User: The target is Group-specific protein from Bacillaceae: MLLQKTLHLAVLIFFFFNLSTVYAKVNNDIEIMDIEENKIIKKIPTDSNIQLETEKVIKDINGFVKAFKPIPDKGYMIKIPLDPSYHLENKWINTIIDEVILIIPETEKPFLLTFDDENNPYFFTFQIKIDNLLKTLEFPI
The starting nanobody, numbered sequentially along its chain, is: QLQLVESGGGLVQAGGSMRLSCAASRNIRFSIVGWHRQAPGKQRELVAKIWLGGTSYADSVKGRFTISRDNTKNTVYLQMNSLKVEDTAVYYCAAYEVFGGQDYWGQGTQVTVSS

Structure prediction before any mutation:
Amino acid sequence: MLLQKTLHLAVLIFFFFNLSTVYAKVNNDIEIMDIEENKIIKKIPTDSNIQLETEKVIKDINGFVKAFKPIPDKGYMIKIPLDPSYHLENKWINTIIDEVILIIPETEKPFLLTFDDENNPYFFTFQIKIDNLLKTLEFPI
Amino acid sequence: QLQLVESGGGLVQAGGSMRLSCAASRNIRFSIVGWHRQAPGKQRELVAKIWLGGTSYADSVKGRFTISRDNTKNTVYLQMNSLKVEDTAVYYCAAYEVFGGQDYWGQGTQVTVSS
């Protein structure tokens, strides 16, 4: 009787800790979506090398995407969470960002999507090559 | 998990206007948000959807209804103009998470258009 009550308490404490861990565990996985298939085709844990390569792309932002409908029908979207968050300051915005989306159209140059702290979207251009970033993601295309 | 709360429904005279709101419990940056409706004795139908500024509408509501979003409030709106008796239905907000593939639904709000 005493052993069983102790086990129930331990199970309740264990369950409570696991619920807290689940709520505190932010979804930090990098997710790669095939736009045409509308499917996640790869999930990758974040790491510091991926963030360093991603920050090189963020630092190379040089303008806005000029397309009327910027999300392409074909290609990939790669959601890259940033931990730590990145202070993005350029001539267009000054905000803290906690993720970027690398959009890779099938037939056009890649570009970035991010959101300010009011959740307004920004579609940014850049000119550096993403080959090193794609290599760190194990997603050569 | 994502919670969706509809508001703004009620009774309106034919030819009138009404705005529905769908408030999300967290940001919906990567959600396709849709308004669906179900009239008595009918199947639920998609009325309008919005994602990152792209919108689409059912033929029965084109030119009368407008879906929009307020990113600062995590809220999606359905502006309904030139309402007809056949627009009477329970209106549901739904969100599909693009990353993760889950659907979320609100509880619905009644819209009644009187002649």

Reply: All structures and binding outcomes here are computed predictions, not measurements.

User: What does N to D at binder position 27, in CDR1, do?

Reply: It is predicted to impair binding, so the start remains the reference. N27 only grazes target N119, yet with aspartate the binder cannot be placed reliably. Negative charge may be unwelcome near the target's acidic residues.

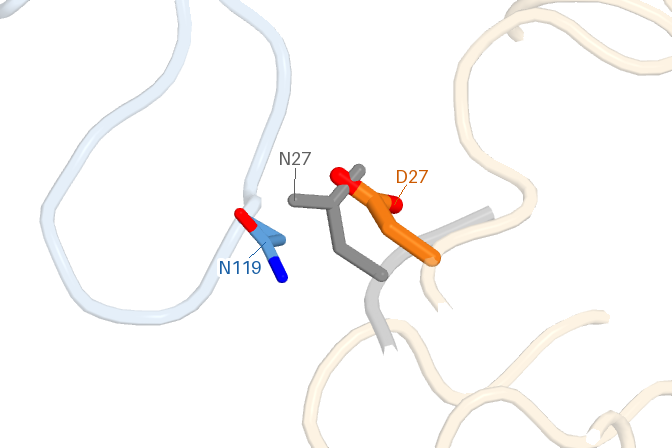
N to D at position 27 beside target N119, with the old side chain gray, the new one orange and the target blue. In every panel, a dashed line is a polar contact in that particular model; a bond that most other predictions lack is treated as absent in the text.

User: And N to R at position 27 with F to Y at position 99, in CDR3?

Reply: This design scores below the reference. Binder F99 rests against target E31, M33, I40 and K79, whereas the variant has no dependable pose. Neither substitution can be blamed separately.

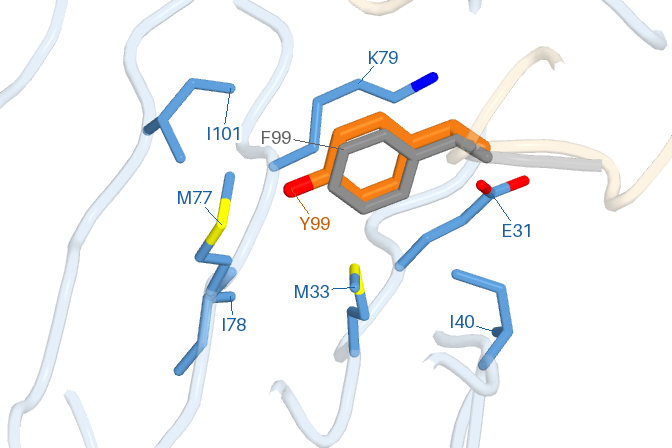
F to Y at position 99, with target E31, M33, I40 and K79.

User: What about Y to H at position 96, in CDR3?

Reply: The modelled interaction gets much stronger, and this becomes the reference. Both side chains merely brush target N38, so the contacts do not explain the gain.

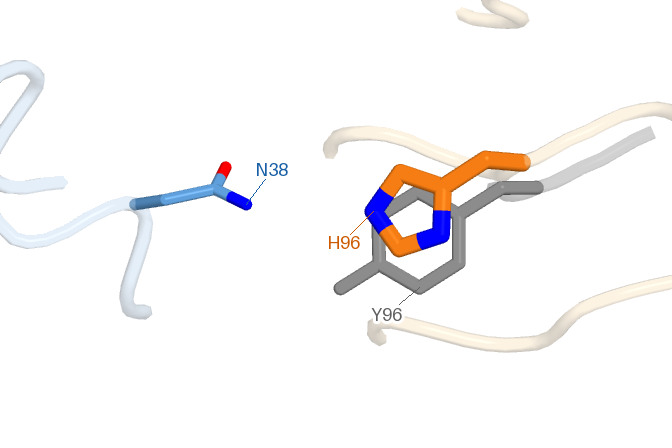
Y to H at position 96, with target N38.

User: How does R to Y at position 29, in CDR1, fare?

Reply: It is predicted to bind worse. Binder R29 forms salt bridges with target D98 and E99, lies against F115 and hydrogen-bonds to N119. Neutral tyrosine cannot form those bridges, and meets target I71, F115 and F123 in a shifted pose.

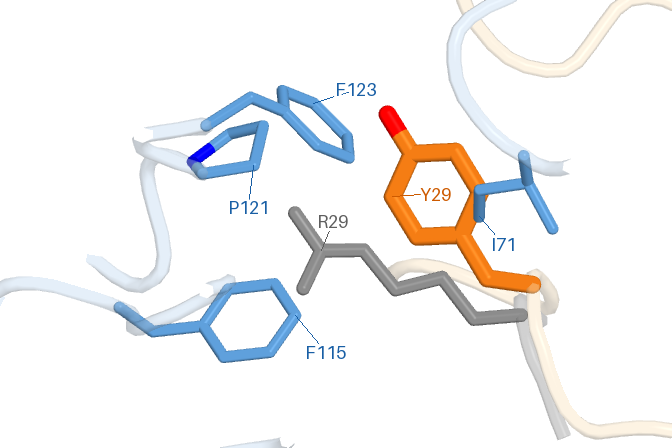
R to Y at position 29 near target I71, F115 and F123, with the old binder overlaid on the new pose.

User: And F to L at position 30 with G to D at position 54?

Reply: The pair is superior by the score, and both join H96 in the reference. In CDR1, leucine keeps phenylalanine's contacts with target I101 and F115 but gives up K79 and E99. In CDR2, aspartate reaches target K69, a plausible charge match, where glycine has no steady partner. Binder F99 also gains target I101. Either substitution could be responsible.

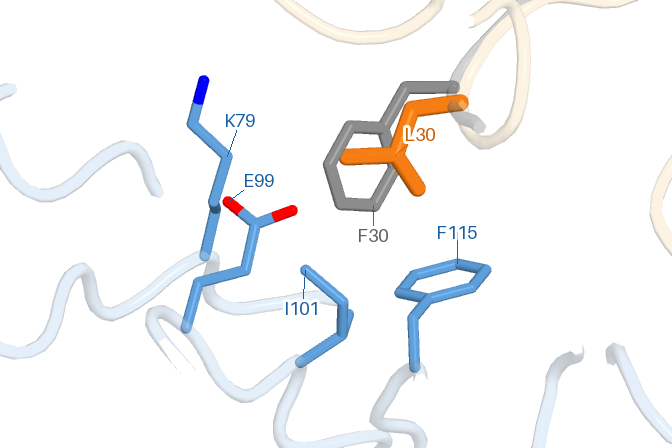
F to L at position 30, with target K79, E99, I101 and F115.

User: What happens with R to E at position 29?

Reply: It scores far below the reference. The salt bridges vanish and the binder adopts a different pose, with glutamate against target I71 and F123. Repulsion from target D98 and E99 is a likely cause.

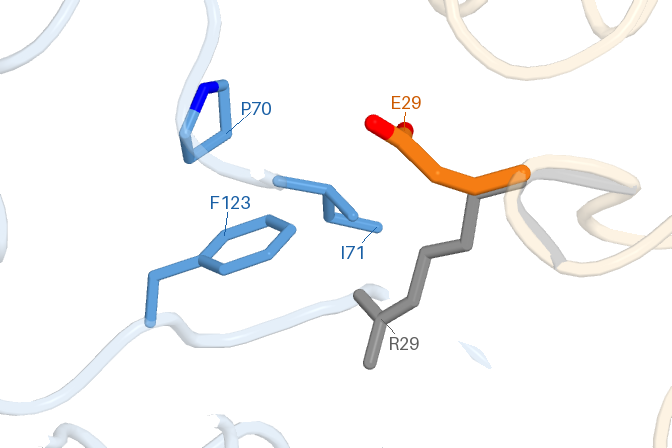
R to E at position 29 near target P70, I71 and F123, with the old binder overlaid on the new pose.

User: And R to W at position 29?

Reply: Predicted binding is much worse. The pose shifts, and tryptophan lies against target P121 and F123, while binder L52 loses target L113 and F115. New contacts elsewhere apparently cannot make up for arginine's charge pairing.

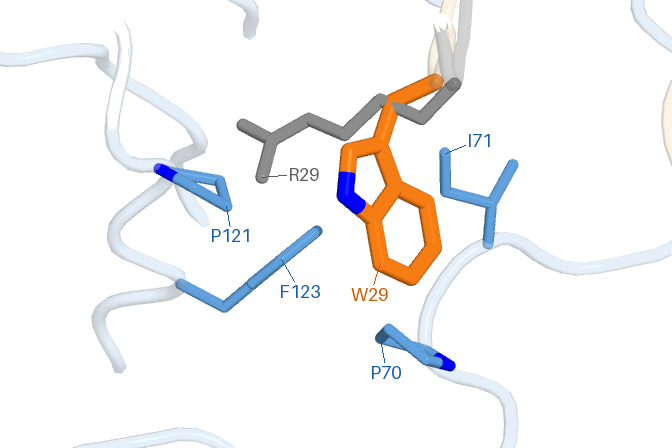
R to W at position 29 near target P121 and F123, with the old binder overlaid on the new pose.

User: What about L to I at position 52, in CDR2?

Reply: It scores about level, and the reference keeps leucine. L52 touches target I71, L113, F115 and F123, while isoleucine retains only F123 in a shifted pose. The contacts do not explain why this costs so little.

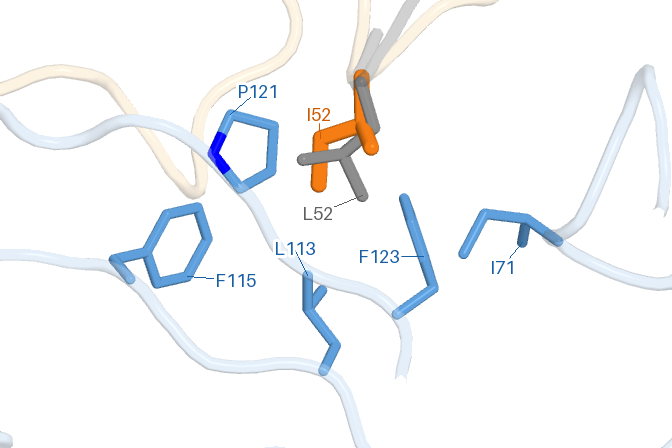
L to I at position 52, with target I71, L113, F115 and F123.

User: And R to D at position 29?

Reply: The modelled interaction gets far weaker. The pose moves, and aspartate finds no lasting partner. Short and negative, it seems poorly suited to the acidic patch that arginine reaches.

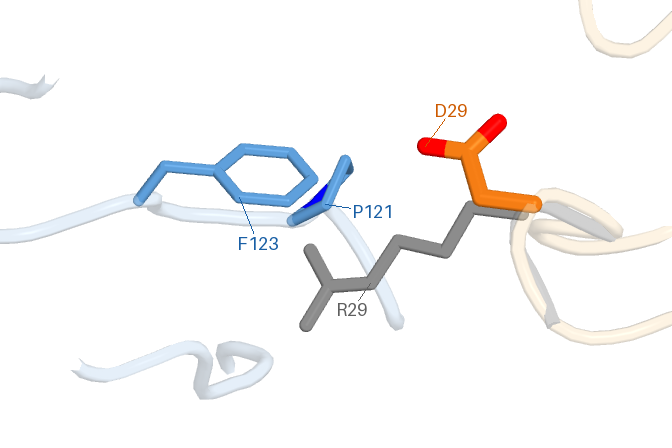
R to D at position 29 near target P121 and F123, with the old binder overlaid on the new pose.

User: How does N to P at position 27 compare?

Reply: It is inferior by the score. In the current reference N27 rests against target N119, which proline only skims. Proline may also constrain the CDR1 backbone unfavorably.

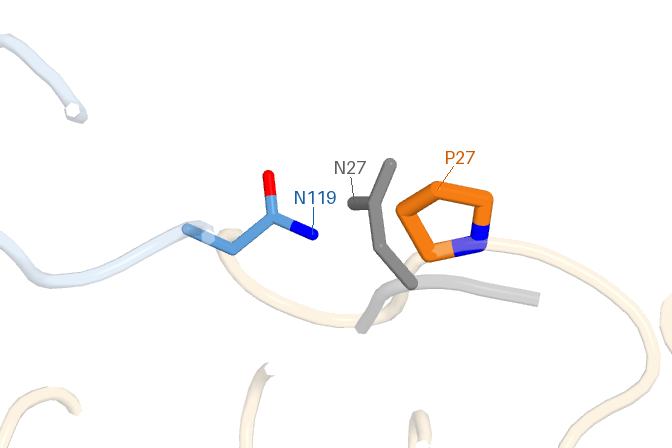
N to P at position 27, with target N119.

User: What does R to H at position 29 do?

Reply: It is predicted to impair binding greatly. Histidine still touches target F115 and N119 and hydrogen-bonds to E99, but the salt bridges are gone. Since histidine is shorter and mostly neutral, this suggests that arginine's reach and charge matter.

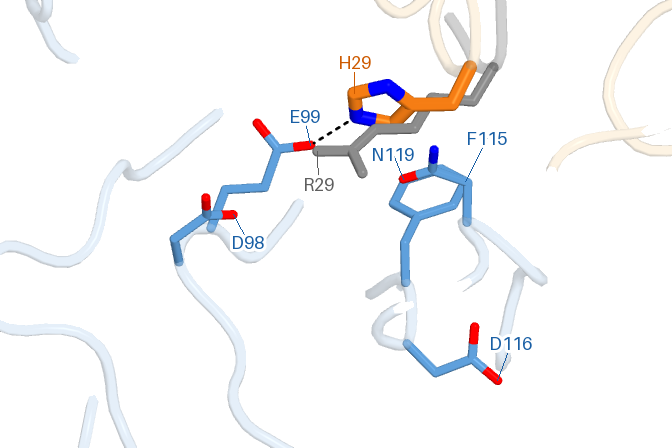
R to H at position 29, with target D98, E99, F115 and N119.

User: And F to E at binder position 99?

Reply: This design is predicted to bind far worse. The phenylalanine ring sits among target E31, M33, I40, M77, K79 and I101, and with glutamate no reliable pose emerges. That largely nonpolar surface probably disfavors a buried charge.

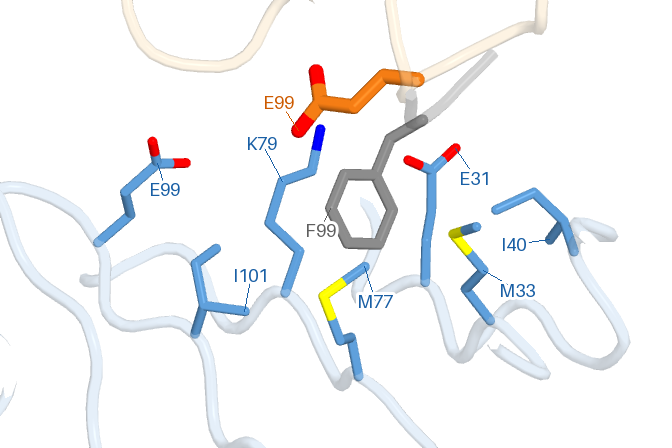
F to E at position 99 near target M33, I40, M77 and I101, with the variant overlaid on the reference pose.

User: What about N to S at position 27 with L to F at position 30?

Reply: Together they score far below the reference. Serine loses the contact with target N119, and binder R29 no longer rests against that residue. F30 regains target K79 and E99, but binder F99 loses I101. Each substitution's share is unclear.

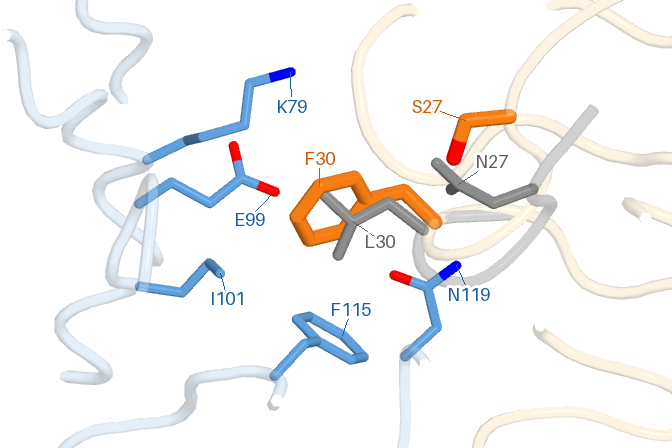
N to S at position 27 and L to F at position 30, with target K79, E99, I101, F115 and N119.

User: And R to A at position 29 with F to N at position 99?

Reply: The modelled interaction weakens sharply. No trustworthy pose remains, plausibly because both arginine's salt bridges and phenylalanine's nonpolar contacts are removed, though their effects cannot be separated here.

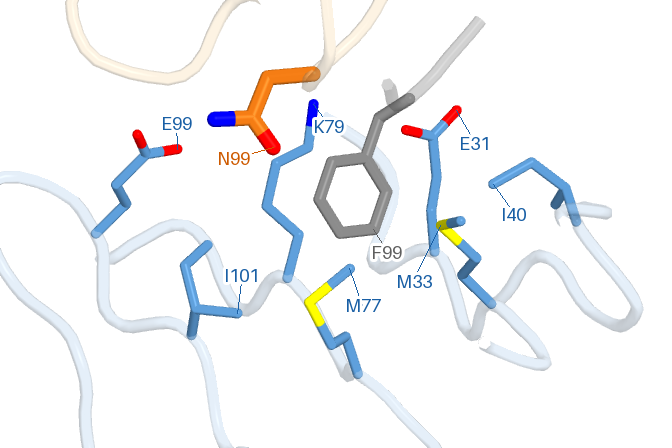
F to N at position 99 near target M33, I40, M77 and I101, with the variant overlaid on the reference pose.

User: How does W to T at position 51, in CDR2, fare?

Reply: It is inferior by the score. Tryptophan leans on target I71 and M77, which threonine seems too small to reach. Binder L52 also loses target L113 and F115, and binder F99 loses I101, so the large ring may support its neighbors.

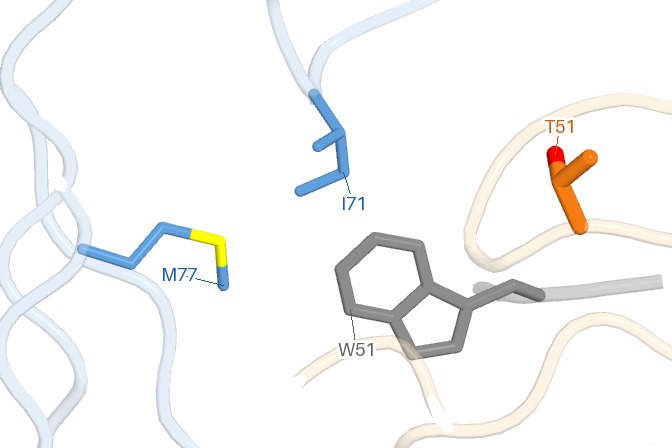
W to T at position 51, with target I71 and M77.

User: And L to F at position 30 with G to S at position 100, in CDR3?

Reply: This pair is predicted to bind worse. G100 grazes target I40, while serine has no stable contact. F30 again reaches target K79 and E99 as binder F99 loses I101, hinting that the rings compete for space, but serine may also contribute.

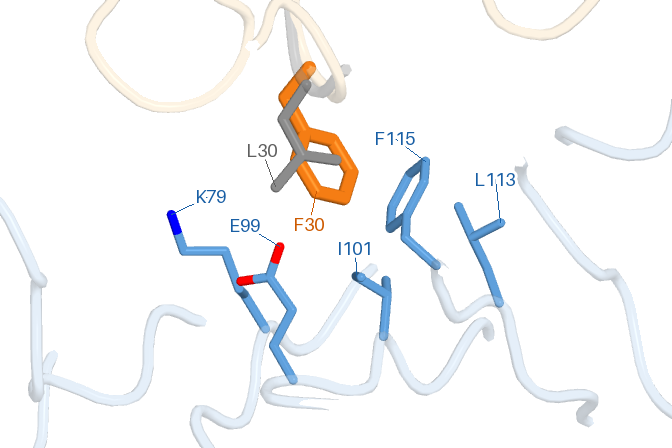
L to F at position 30, with target K79, E99, I101 and F115.

User: What about G to I at position 53, in CDR2?

Reply: It is predicted to improve binding and enters the reference. Glycine has no consistent partner, whereas isoleucine nestles against target P70 and F123. Covering these nonpolar rings probably outweighs binder W51 losing target I71.

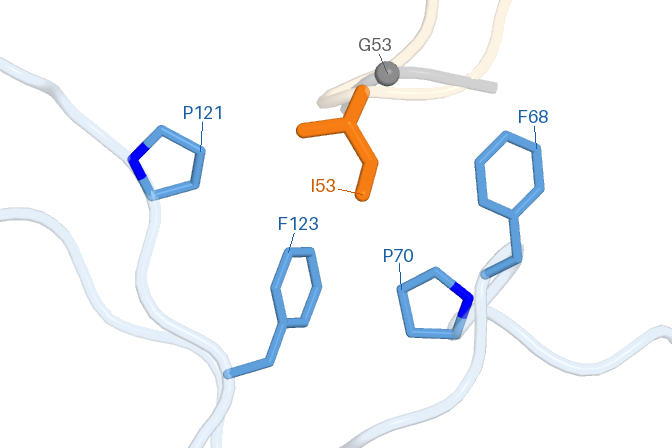
G to I at position 53, with target F68, P70, P121 and F123.

User: Which design is best overall?

Reply: The one carrying L30, I53, D54 and H96 scores far above the start and has a confidently predicted interface. Its sequence is: QLQLVESGGGLVQAGGSMRLSCAASRNIRLSIVGWHRQAPGKQRELVAKIWLIDTSYADSVKGRFTISRDNTKNTVYLQMNSLKVEDTAVYYCAAHEVFGGQDYWGQGTQVTVSS

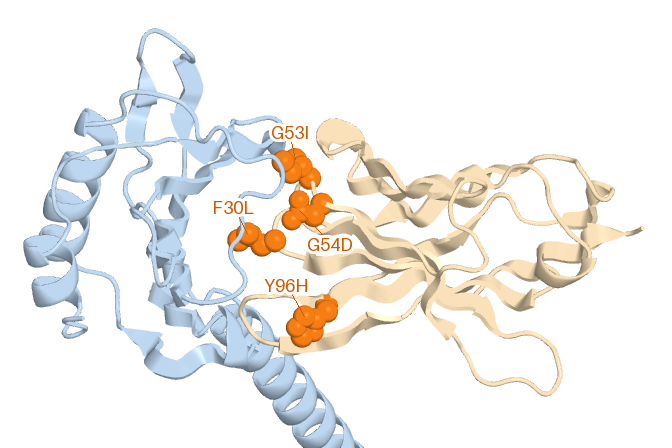
The whole final complex, with the target pale blue, the binder pale orange and side chains that differ from the start as orange spheres.

User: What does this target want from a binder?

Reply: The predictions favor arginine at binder position 29, pairing with target D98 and E99, and phenylalanine at position 99, against target I40, M77 and I101. They also favor aliphatic side chains at 30, 52 and 53, covering the target surface around I101, F115, F123 and P70. D54 beside target K69 looks suitable, although its benefit is seen only together with L30. H96 is strongly preferred to tyrosine for reasons the contacts leave open. Binder V98 adds contact with target M33, and framework N71 and T72 meet target N119 and E118.

The predictions disfavor acidic or aromatic replacements for R29, histidine included, as well as negative charge at 99, aspartate or proline at 27, and shrinking W51 to threonine.